The target is an acyl-CoA synthetase from Vibrio, or possibly one domain of it.

Target sequence: MKALITILCMFFAFTATAGERMVQNNKKLYSDTFASKEEAINAGFNMYDSLASANDNQLRWKLNPTGQSVVGHSMNVESAQVRVEEVPVSRGTVEYRAIVDVDFNYRVNEDGR

Starting binder, an 87-residue minibinder: GKKRLLAAKIIEGDETYYVIFEVKTLYDGNNFYSFDFLDVVNSDEELREYLRERGFAFRKRKVEYKSSLYEYLKGVENYKQYLFEEQ

A model of the two together, with the target as the first chain:
Amino acid sequence: MKALITILCMFFAFTATAGERMVQNNKKLYSDTFASKEEAINAGFNMYDSLASANDNQLRWKLNPTGQSVVGHSMNVESAQVRVEEVPVSRGTVEYRAIVDVDFNYRVNEDGR
Amino acid sequence: GKKRLLAAKIIEGDETYYVIFEVKTLYDGNNFYSFDFLDVVNSDEELREYLRERGFAFRKRKVEYKSSLYEYLKGVENYKQYLFEEQ
Repeated sequence: MKALITILCMFFAFTATAGERMVQNNKKLYSDTFASKEEAINAGFNMYDSLASANDNQLRWKLNPTGQSVVGHSMNVESAQVRVEEVPVSRGTVEYRAIVDVDFNYRVNEDGR
Repeated sequence: GKKRLLAAKIIEGDETYYVIFEVKTLYDGNNFYSFDFLDVVNSDEELREYLRERGFAFRKRKVEYKSSLYEYLKGVENYKQYLFEEQ
């Protein structure tokens, strides 16, 4: 019985490592809009801090590149930059929102499964 | 209606965690669904607290949403889905 389990694990490990490739990607994370720029800046840095403290599983799902078979625990943040933009909400009125611009890489299974 | 949350329990080796989505019904008669990612929690205890803070009872109801959820869970080989309804 242990010999069968060992063989199954070897096949699983072989398939898991074969056909992996690295992919580089970018994602923009948006805050809500705020009446003041200072509120937007604070929201942006809260989002940045959330990324910086995220564990591997949180990163995987916060950045989630759809349509790809991401290898577990392979998500790496290369850079994250906070900026603020104006958002016209009506004629003569603007609000502000933060953008966290994230560059990251990860591994995918070769056949996209 | 009342809000619904889906927790996908992911099982990877010795690691188990939950990915939480809000579930919305998009089409009458065909029950097409959309799933909006909300958060990740790392234990039953964290899931219970997450639900409590948001007004959901911790009462696991196993479900099986397939095609529309597949895009989010592509590459995940071992998971179970649980539906929760707002109190």

The target's site includes helical residues Asn57, Gln58, Trp61 and Lys62, and loop residues such as Asn64, Gly67, His73 and Arg113. At the start, the binder's Tyr17, Val19, Phe37, Val40, Leu73 and Val76 pack against the target's Trp61. Every structure and binding effect here is computed, not measured.

Each mutant carries substitutions in the binder and is compared with the parent, the best design so far. Only an improvement replaces the parent.

Q: Does E77H affect how the binder binds the target?

A: It seems to: predicted binding improves. Glutamate and histidine alike only graze the target's Arg113 from this loop position. Elsewhere, the binder's Glu71 and Tyr72 gain backbone hydrogen bonds to the target's Gly67 and Asn64, respectively, and its Lys74 packs on Gly67, suggesting an indirect benefit. This mutant becomes the parent.

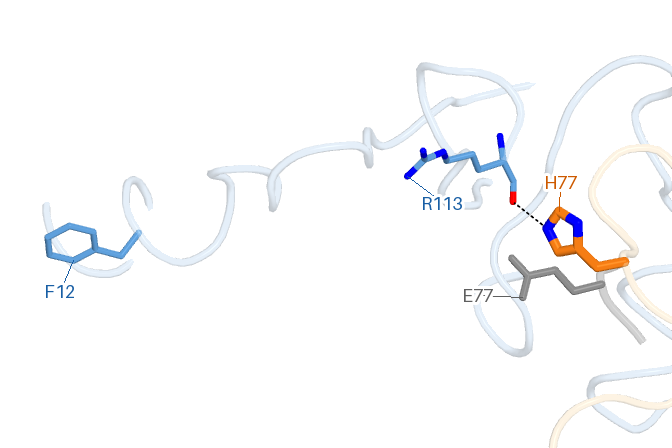
E77H with the target's Phe12 and Arg113, showing the old side chain in gray, the new in orange and target residues in blue. Dashes in these pictures mark polar contacts in a single prediction; the description keeps to bonds found in a majority of the models.

Q: Is binding gained or reduced with V40A?

A: Reduced, in the prediction. Val40, on the binder's third strand, touches the target's Asn57, Gln58 and Trp61. Alanine keeps the first two but no longer reaches the tryptophan, probably leaving part of its ring uncovered.

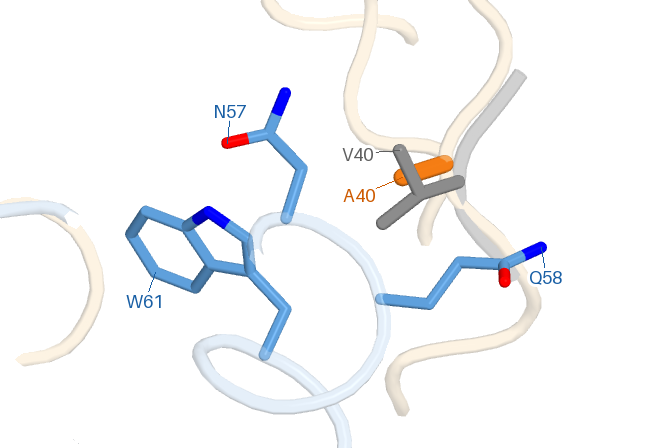
V40A with the target's Asn57, Gln58 and Trp61.

Q: Any binding penalty from L73I?

A: None; it's a predicted bonus. Both loop side chains lie against the target's Trp61, but now the binder's Phe21 also meets that ring, and its Glu71 packs on the target's Gly67. Isoleucine branches closer to the backbone, which may settle its neighbours. The substitution is carried forward.

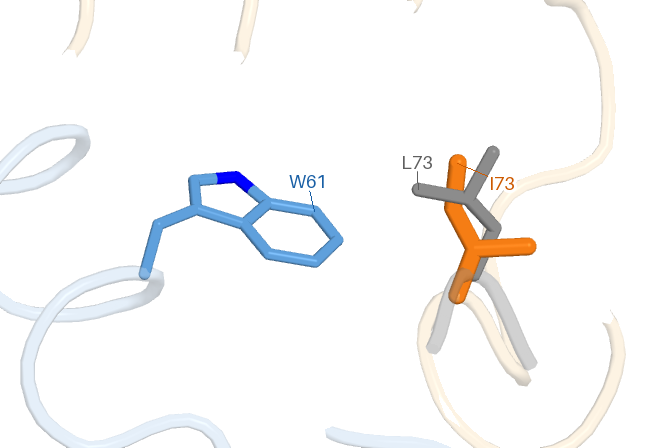
L73I with the target's Trp61.

Q: Does the reversal H77E change binding?

A: It seems to: modelled binding weakens. Neither residue holds a steady target contact here, though the binder's Ile10 loses touch with the target's Trp61. The preference for histidine again looks indirect.

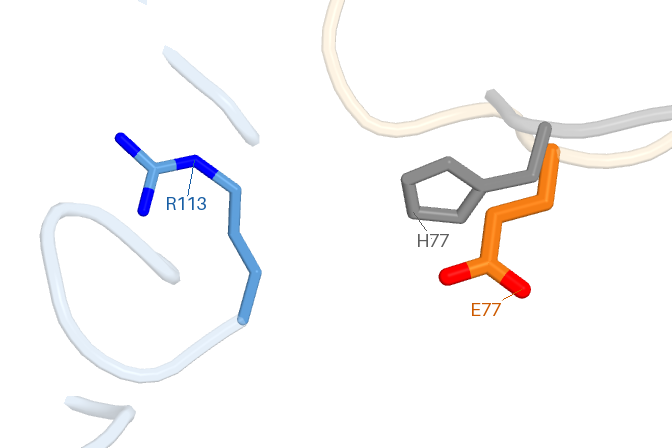
H77E with the target's Arg113.

Q: Is binding gained or reduced with Y17F and F37L together?

A: Greatly reduced, by prediction, and the mutant has no reliable placement on the target. In the parent, Tyr17 on the second strand packs on the target's Asn57 and Trp61 and hydrogen-bonds to the latter. Phe37 on the third covers the target's Trp61 and Lys62. A hydroxyl and an aromatic ring vanish together, so this mutant cannot apportion blame.

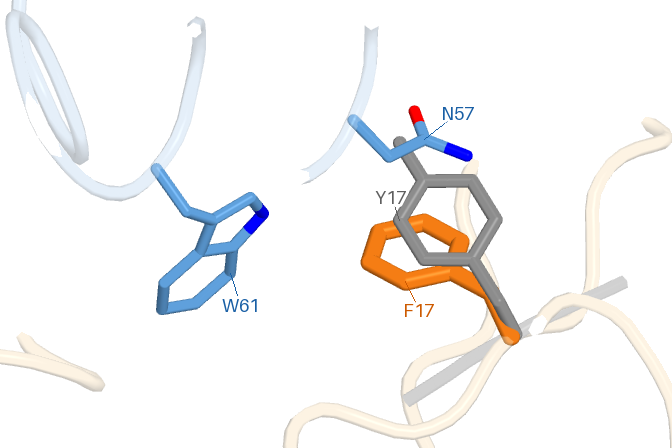
Y17F with the target's Asn57 and Trp61.

Q: Any binding penalty from E71Q with V76W?

A: Yes, a large predicted penalty, again without a trustworthy binding arrangement. The parent's Glu71, in its second helix, packs on the target's Gly67 and bonds to it backbone to backbone. Its loop residue Val76 rests on the target's Trp61. A bulky tryptophan could crowd that spot, but the two effects are not separated.

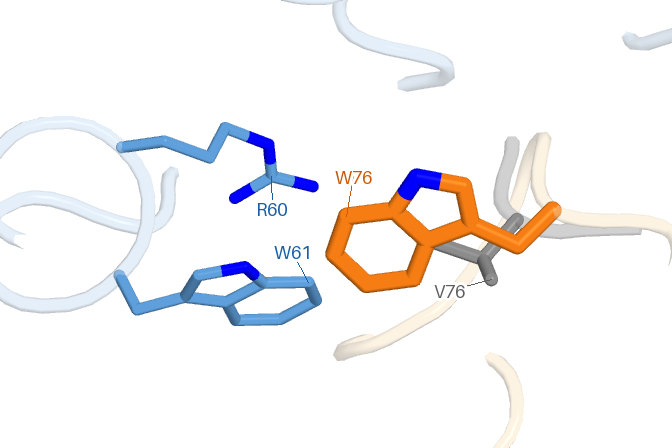
V76W, laid onto the parent's pose, with the target's Arg60 and Trp61.

Q: Do I73P and G75K together affect binding?

A: They seem to: computed binding weakens. Loop position 73 trades the target's Trp61 for Arg60, and Lys75 loses glycine's faint touch on the target's Ser69. The binder shifts, gaining a salt bridge from its Asp39 to the target's Lys62 and a backbone hydrogen bond from its Val40 to Gln58. These apparently cannot repay the loss of Tyr17's bond to the target's Trp61 and Glu71's hold on Gly67.

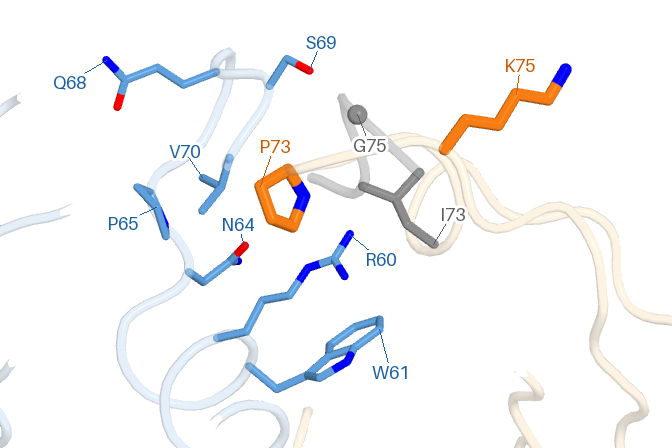
I73P and G75K with the target's Arg60, Trp61, Asn64, Pro65, Gln68, Ser69 and Val70.

Q: Is binding gained or reduced with E15Q plus K74W?

A: Reduced, as modelled. The binder's Glu15, on the second strand, hydrogen-bonds to the target's Asn57 and His73; glutamine keeps only Asn57. In the loop, Trp74 retains lysine's contacts with the target's Gly67 and Gln68 but swaps Ser69 for Arg113. The binder's Ile10 and Phe21 also leave the target's Trp61, and Glu71 loses its backbone bond. Either substitution could be responsible.

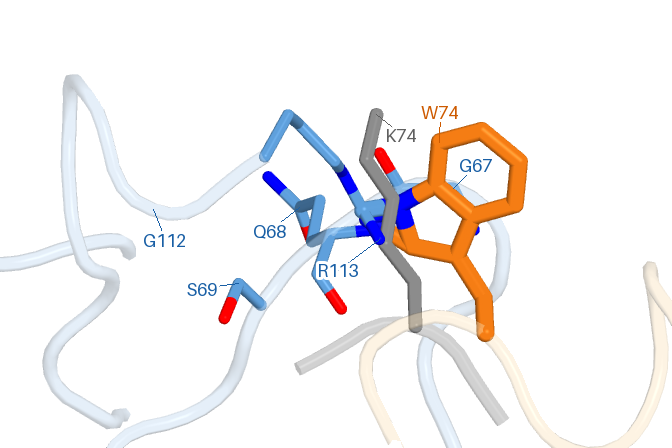
K74W with the target's Gly67, Gln68, Ser69, Gly112 and Arg113.

Q: Any binding penalty from Y17F alone?

A: Yes, a large one is predicted, and no dependable pose remains. Phenylalanine lacks only tyrosine's hydroxyl, so the hydrogen bond to the target's Trp61 is probably an anchor. This substitution could account for the earlier failure with F37L, whose own effect stays unknown.

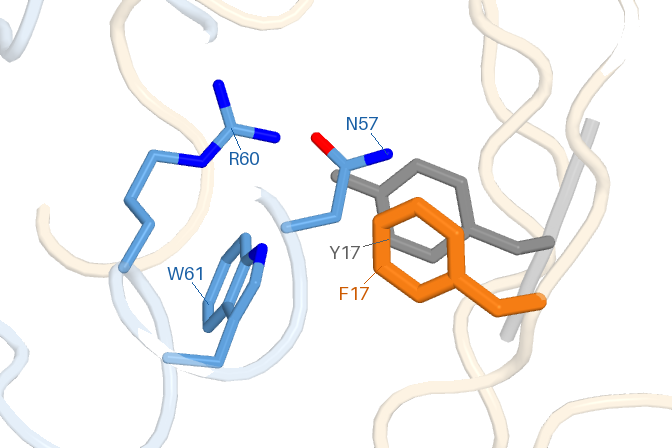
Y17F with the target's Asn57, Arg60 and Trp61.

Q: Does L38V affect binding?

A: It seems to: predicted binding weakens, although neither side chain on this third strand steadily touches the target. The binder's Ile10 comes off the target's Trp61, while its Glu71 loses packing, and Lys74 a hydrogen bond, to Gly67. Leucine may support the interface from within the binder.

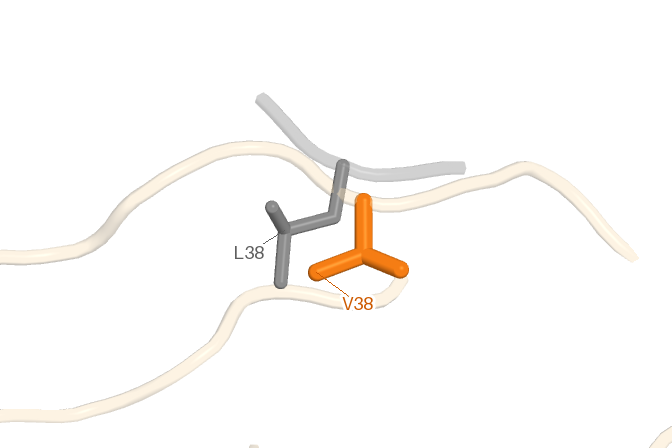
L38V, with no target residue close enough to be drawn.

Q: Is binding gained or reduced with E71D?

A: Reduced, the calculation suggests. Aspartate keeps the charge and the backbone bond to the target's Gly67, but the shorter residue stops packing there. The binder's Ile10 and Phe21 also lose the target's Trp61, so the cost may lie in how this parent sits overall.

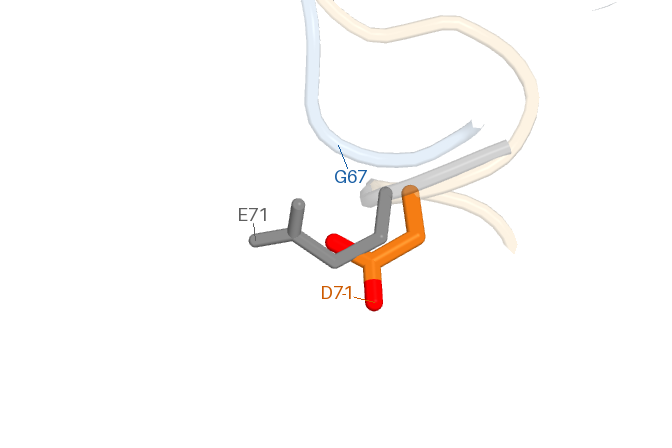
E71D with the target's Gly67.

Q: Any binding penalty from V19I?

A: Yes, a predicted penalty. Isoleucine on the second strand still contacts the target's Trp61, but its extra carbon may nudge the binder's Ile10 and Phe21 off that ring. The binder's Val40 gains a backbone bond to the target's Gln58, while its Glu71 loses the one to Gly67.

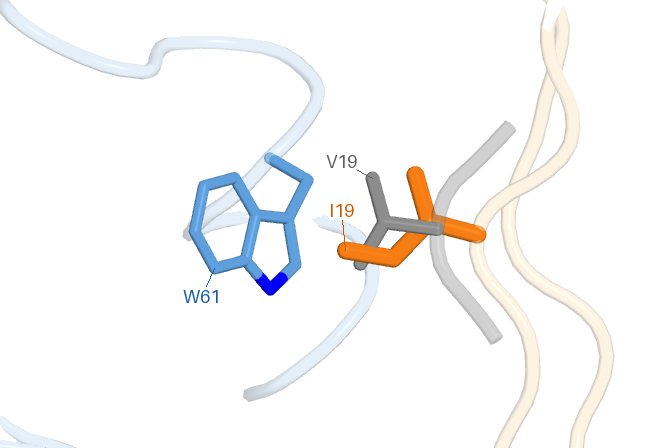
V19I with the target's Trp61.

Q: Does E15H make a difference to binding?

A: It seems to: computed binding weakens. Histidine loses glutamate's hydrogen bonds to the target's Asn57 and His73, perhaps because a rigid ring cannot bridge them as a carboxylate does. The binder's Ile10 also leaves the target's Trp61, and its Glu71 exchanges packing on Gly67 for another hydrogen bond.

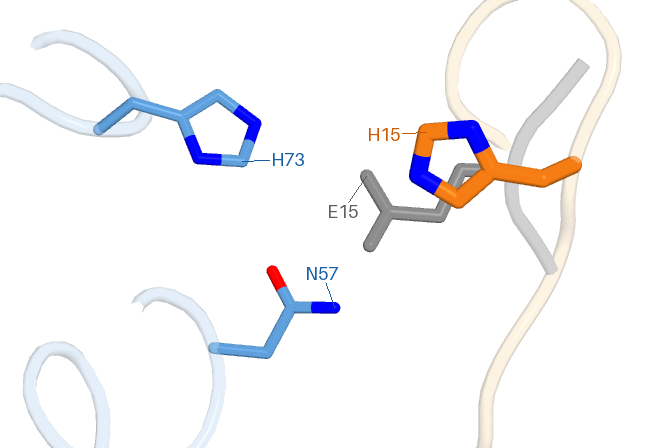
E15H with the target's Asn57 and His73.

Q: Is binding gained or reduced with F21W and Y72I together?

A: Gained, by a large predicted margin. Trp21, on the second strand, offers the target's Trp61 a broader ring than phenylalanine does. Ile72, in the second helix, keeps the backbone bond to the target's Asn64 but drops tyrosine's packing on Thr66. The binder's Lys74 reaches the target's Gly112 while giving up Ser69 and its bond to Gly67, and Ile73 eases off Trp61. Better aromatic packing is plausible, but the credit belongs to the pair, and both are carried forward.

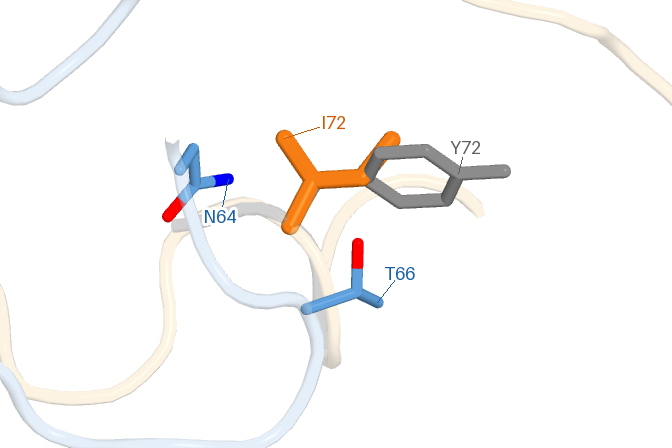
Y72I with the target's Asn64 and Thr66.

Q: Any binding penalty from I72Q?

A: Yes, the prediction shows one. Glutamine adds a hydrogen bond to the target's Asn64, and the binder's Glu71 and Lys74 gain bonds to the backbone of the target's Gly67. However, its Tyr17 stops packing on the target's Trp61. Extra polar contacts seem a poor exchange for that packing.

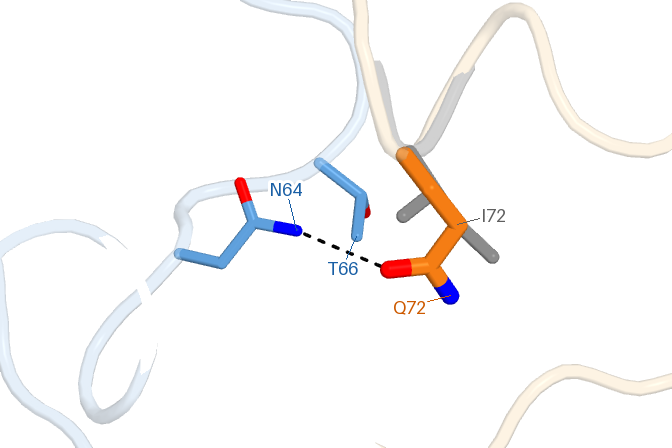
I72Q with the target's Asn64 and Thr66.

Q: Does Y70K affect binding?

A: It doesn't appear to: predicted binding is about the same, and the parent stays. Neither residue at this helical position makes a lasting target contact. The binder's Lys74 slips off the target's Gly112 at little apparent cost.

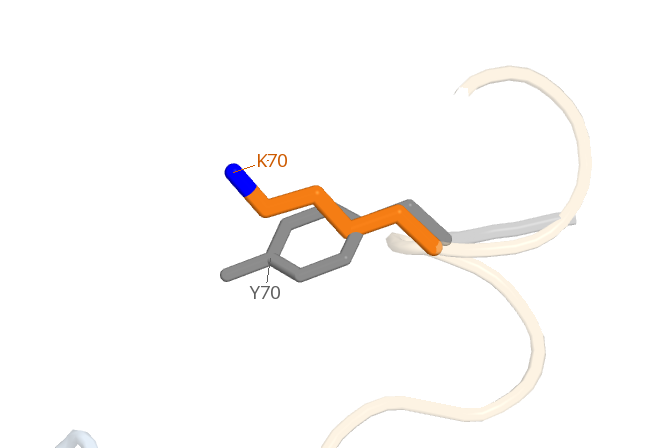
Y70K, with no target residue close enough to be drawn.

Q: Is binding gained or reduced with I73A?

A: Reduced, in the model. Isoleucine and alanine both only brush the target's Trp61 in this setting, so the contacts don't explain it. Isoleucine may help shape the binder's loop.

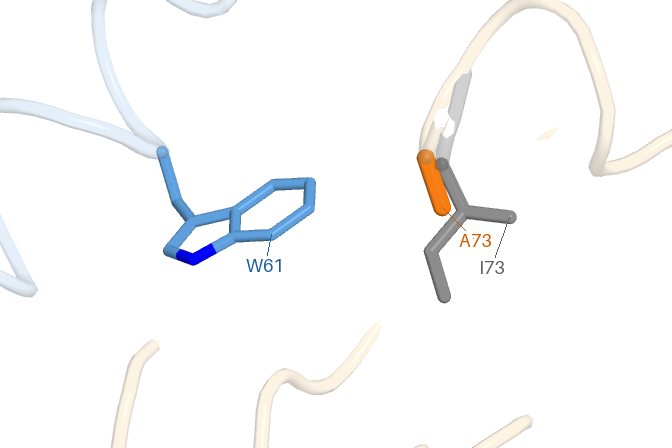
I73A with the target's Trp61.

Q: Any binding penalty from E71D in the current parent?

A: None predicted, and no real bonus either, so Glu71 stays. This time aspartate keeps both the backbone bond and the packing on the target's Gly67. The same substitution can evidently cost more in one parent than in another.

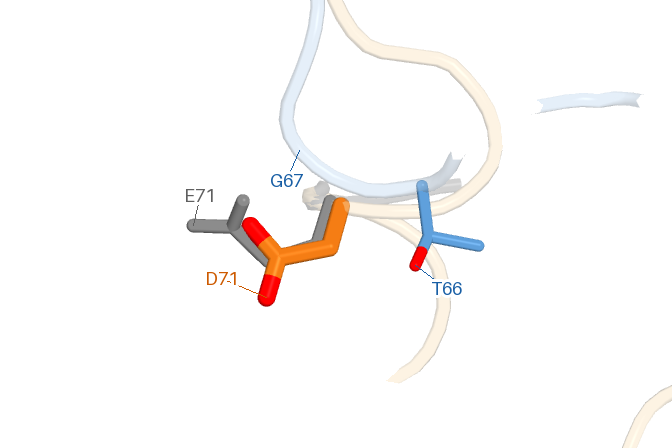
E71D with the target's Thr66 and Gly67.

Q: Do Y17W and E71Q together affect binding?

A: They seem to: predicted binding weakens greatly. Trp17 still touches the target's Asn57 but loses both packing and hydrogen bonding to Trp61. The binder's Glu15 also loses its bond to the target's Asn57, though Lys74 gains one to Gly67. Gln71 preserves glutamate's contacts, so position 17 is the likelier culprit, although E71Q is never tested alone.

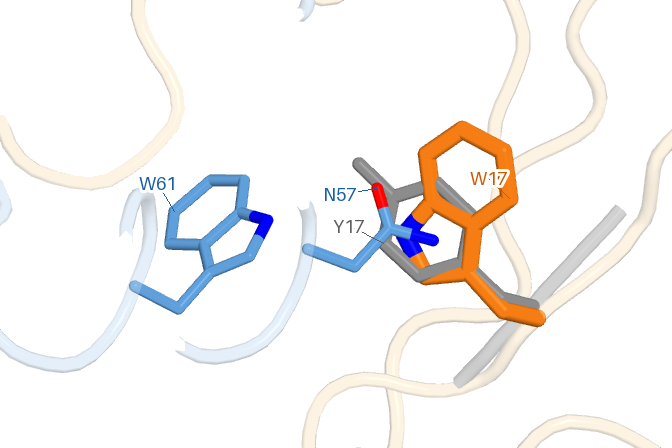
Y17W with the target's Asn57 and Trp61.

The best design overall carries F21W, Y72I, L73I and E77H. It is predicted to bind far better than the start, with a confidently modelled interface in which its His77 hydrogen-bonds to the backbone of the target's Arg113.

Final sequence: GKKRLLAAKIIEGDETYYVIWEVKTLYDGNNFYSFDFLDVVNSDEELREYLRERGFAFRKRKVEYKSSLYEIIKGVHNYKQYLFEEQ

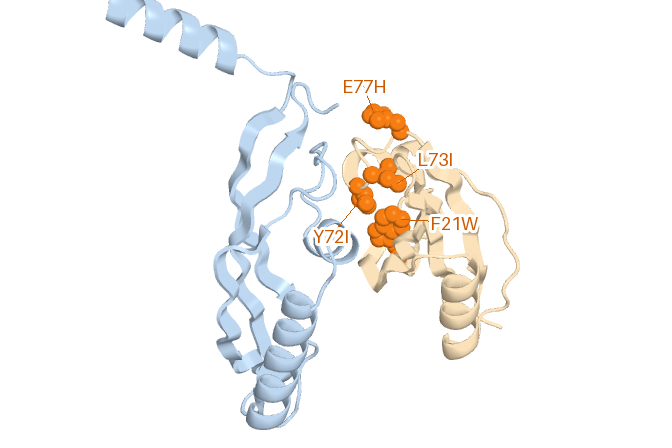
The final complex, with the target in pale blue, the binder in pale orange and side chains that differ from the start as orange spheres.

Above all, the predictions favor enclosing the target's Trp61 with aromatic and aliphatic side chains: the binder's Ile10, Tyr17, Val19, Trp21, Phe37, Val40 and Val76. Position 17 calls for tyrosine, with both ring and hydroxyl, and valine is the preferred size at 19 and 40. Around this core, they favor Glu15 bridging the target's Asn57 and His73, backbone bonds from binder positions 71 and 72 to the target's Gly67 and Asn64, and Lys74 lying along the target's loop. They also favor Ile72 alongside Trp21, and Leu38, Ile73 and His77, whose benefits may be largely indirect.

The predictions argue against replacing the binder's Tyr17, enlarging Val19, trimming Val40 or Ile73, and adding polar contacts at the expense of packing on the target's Trp61.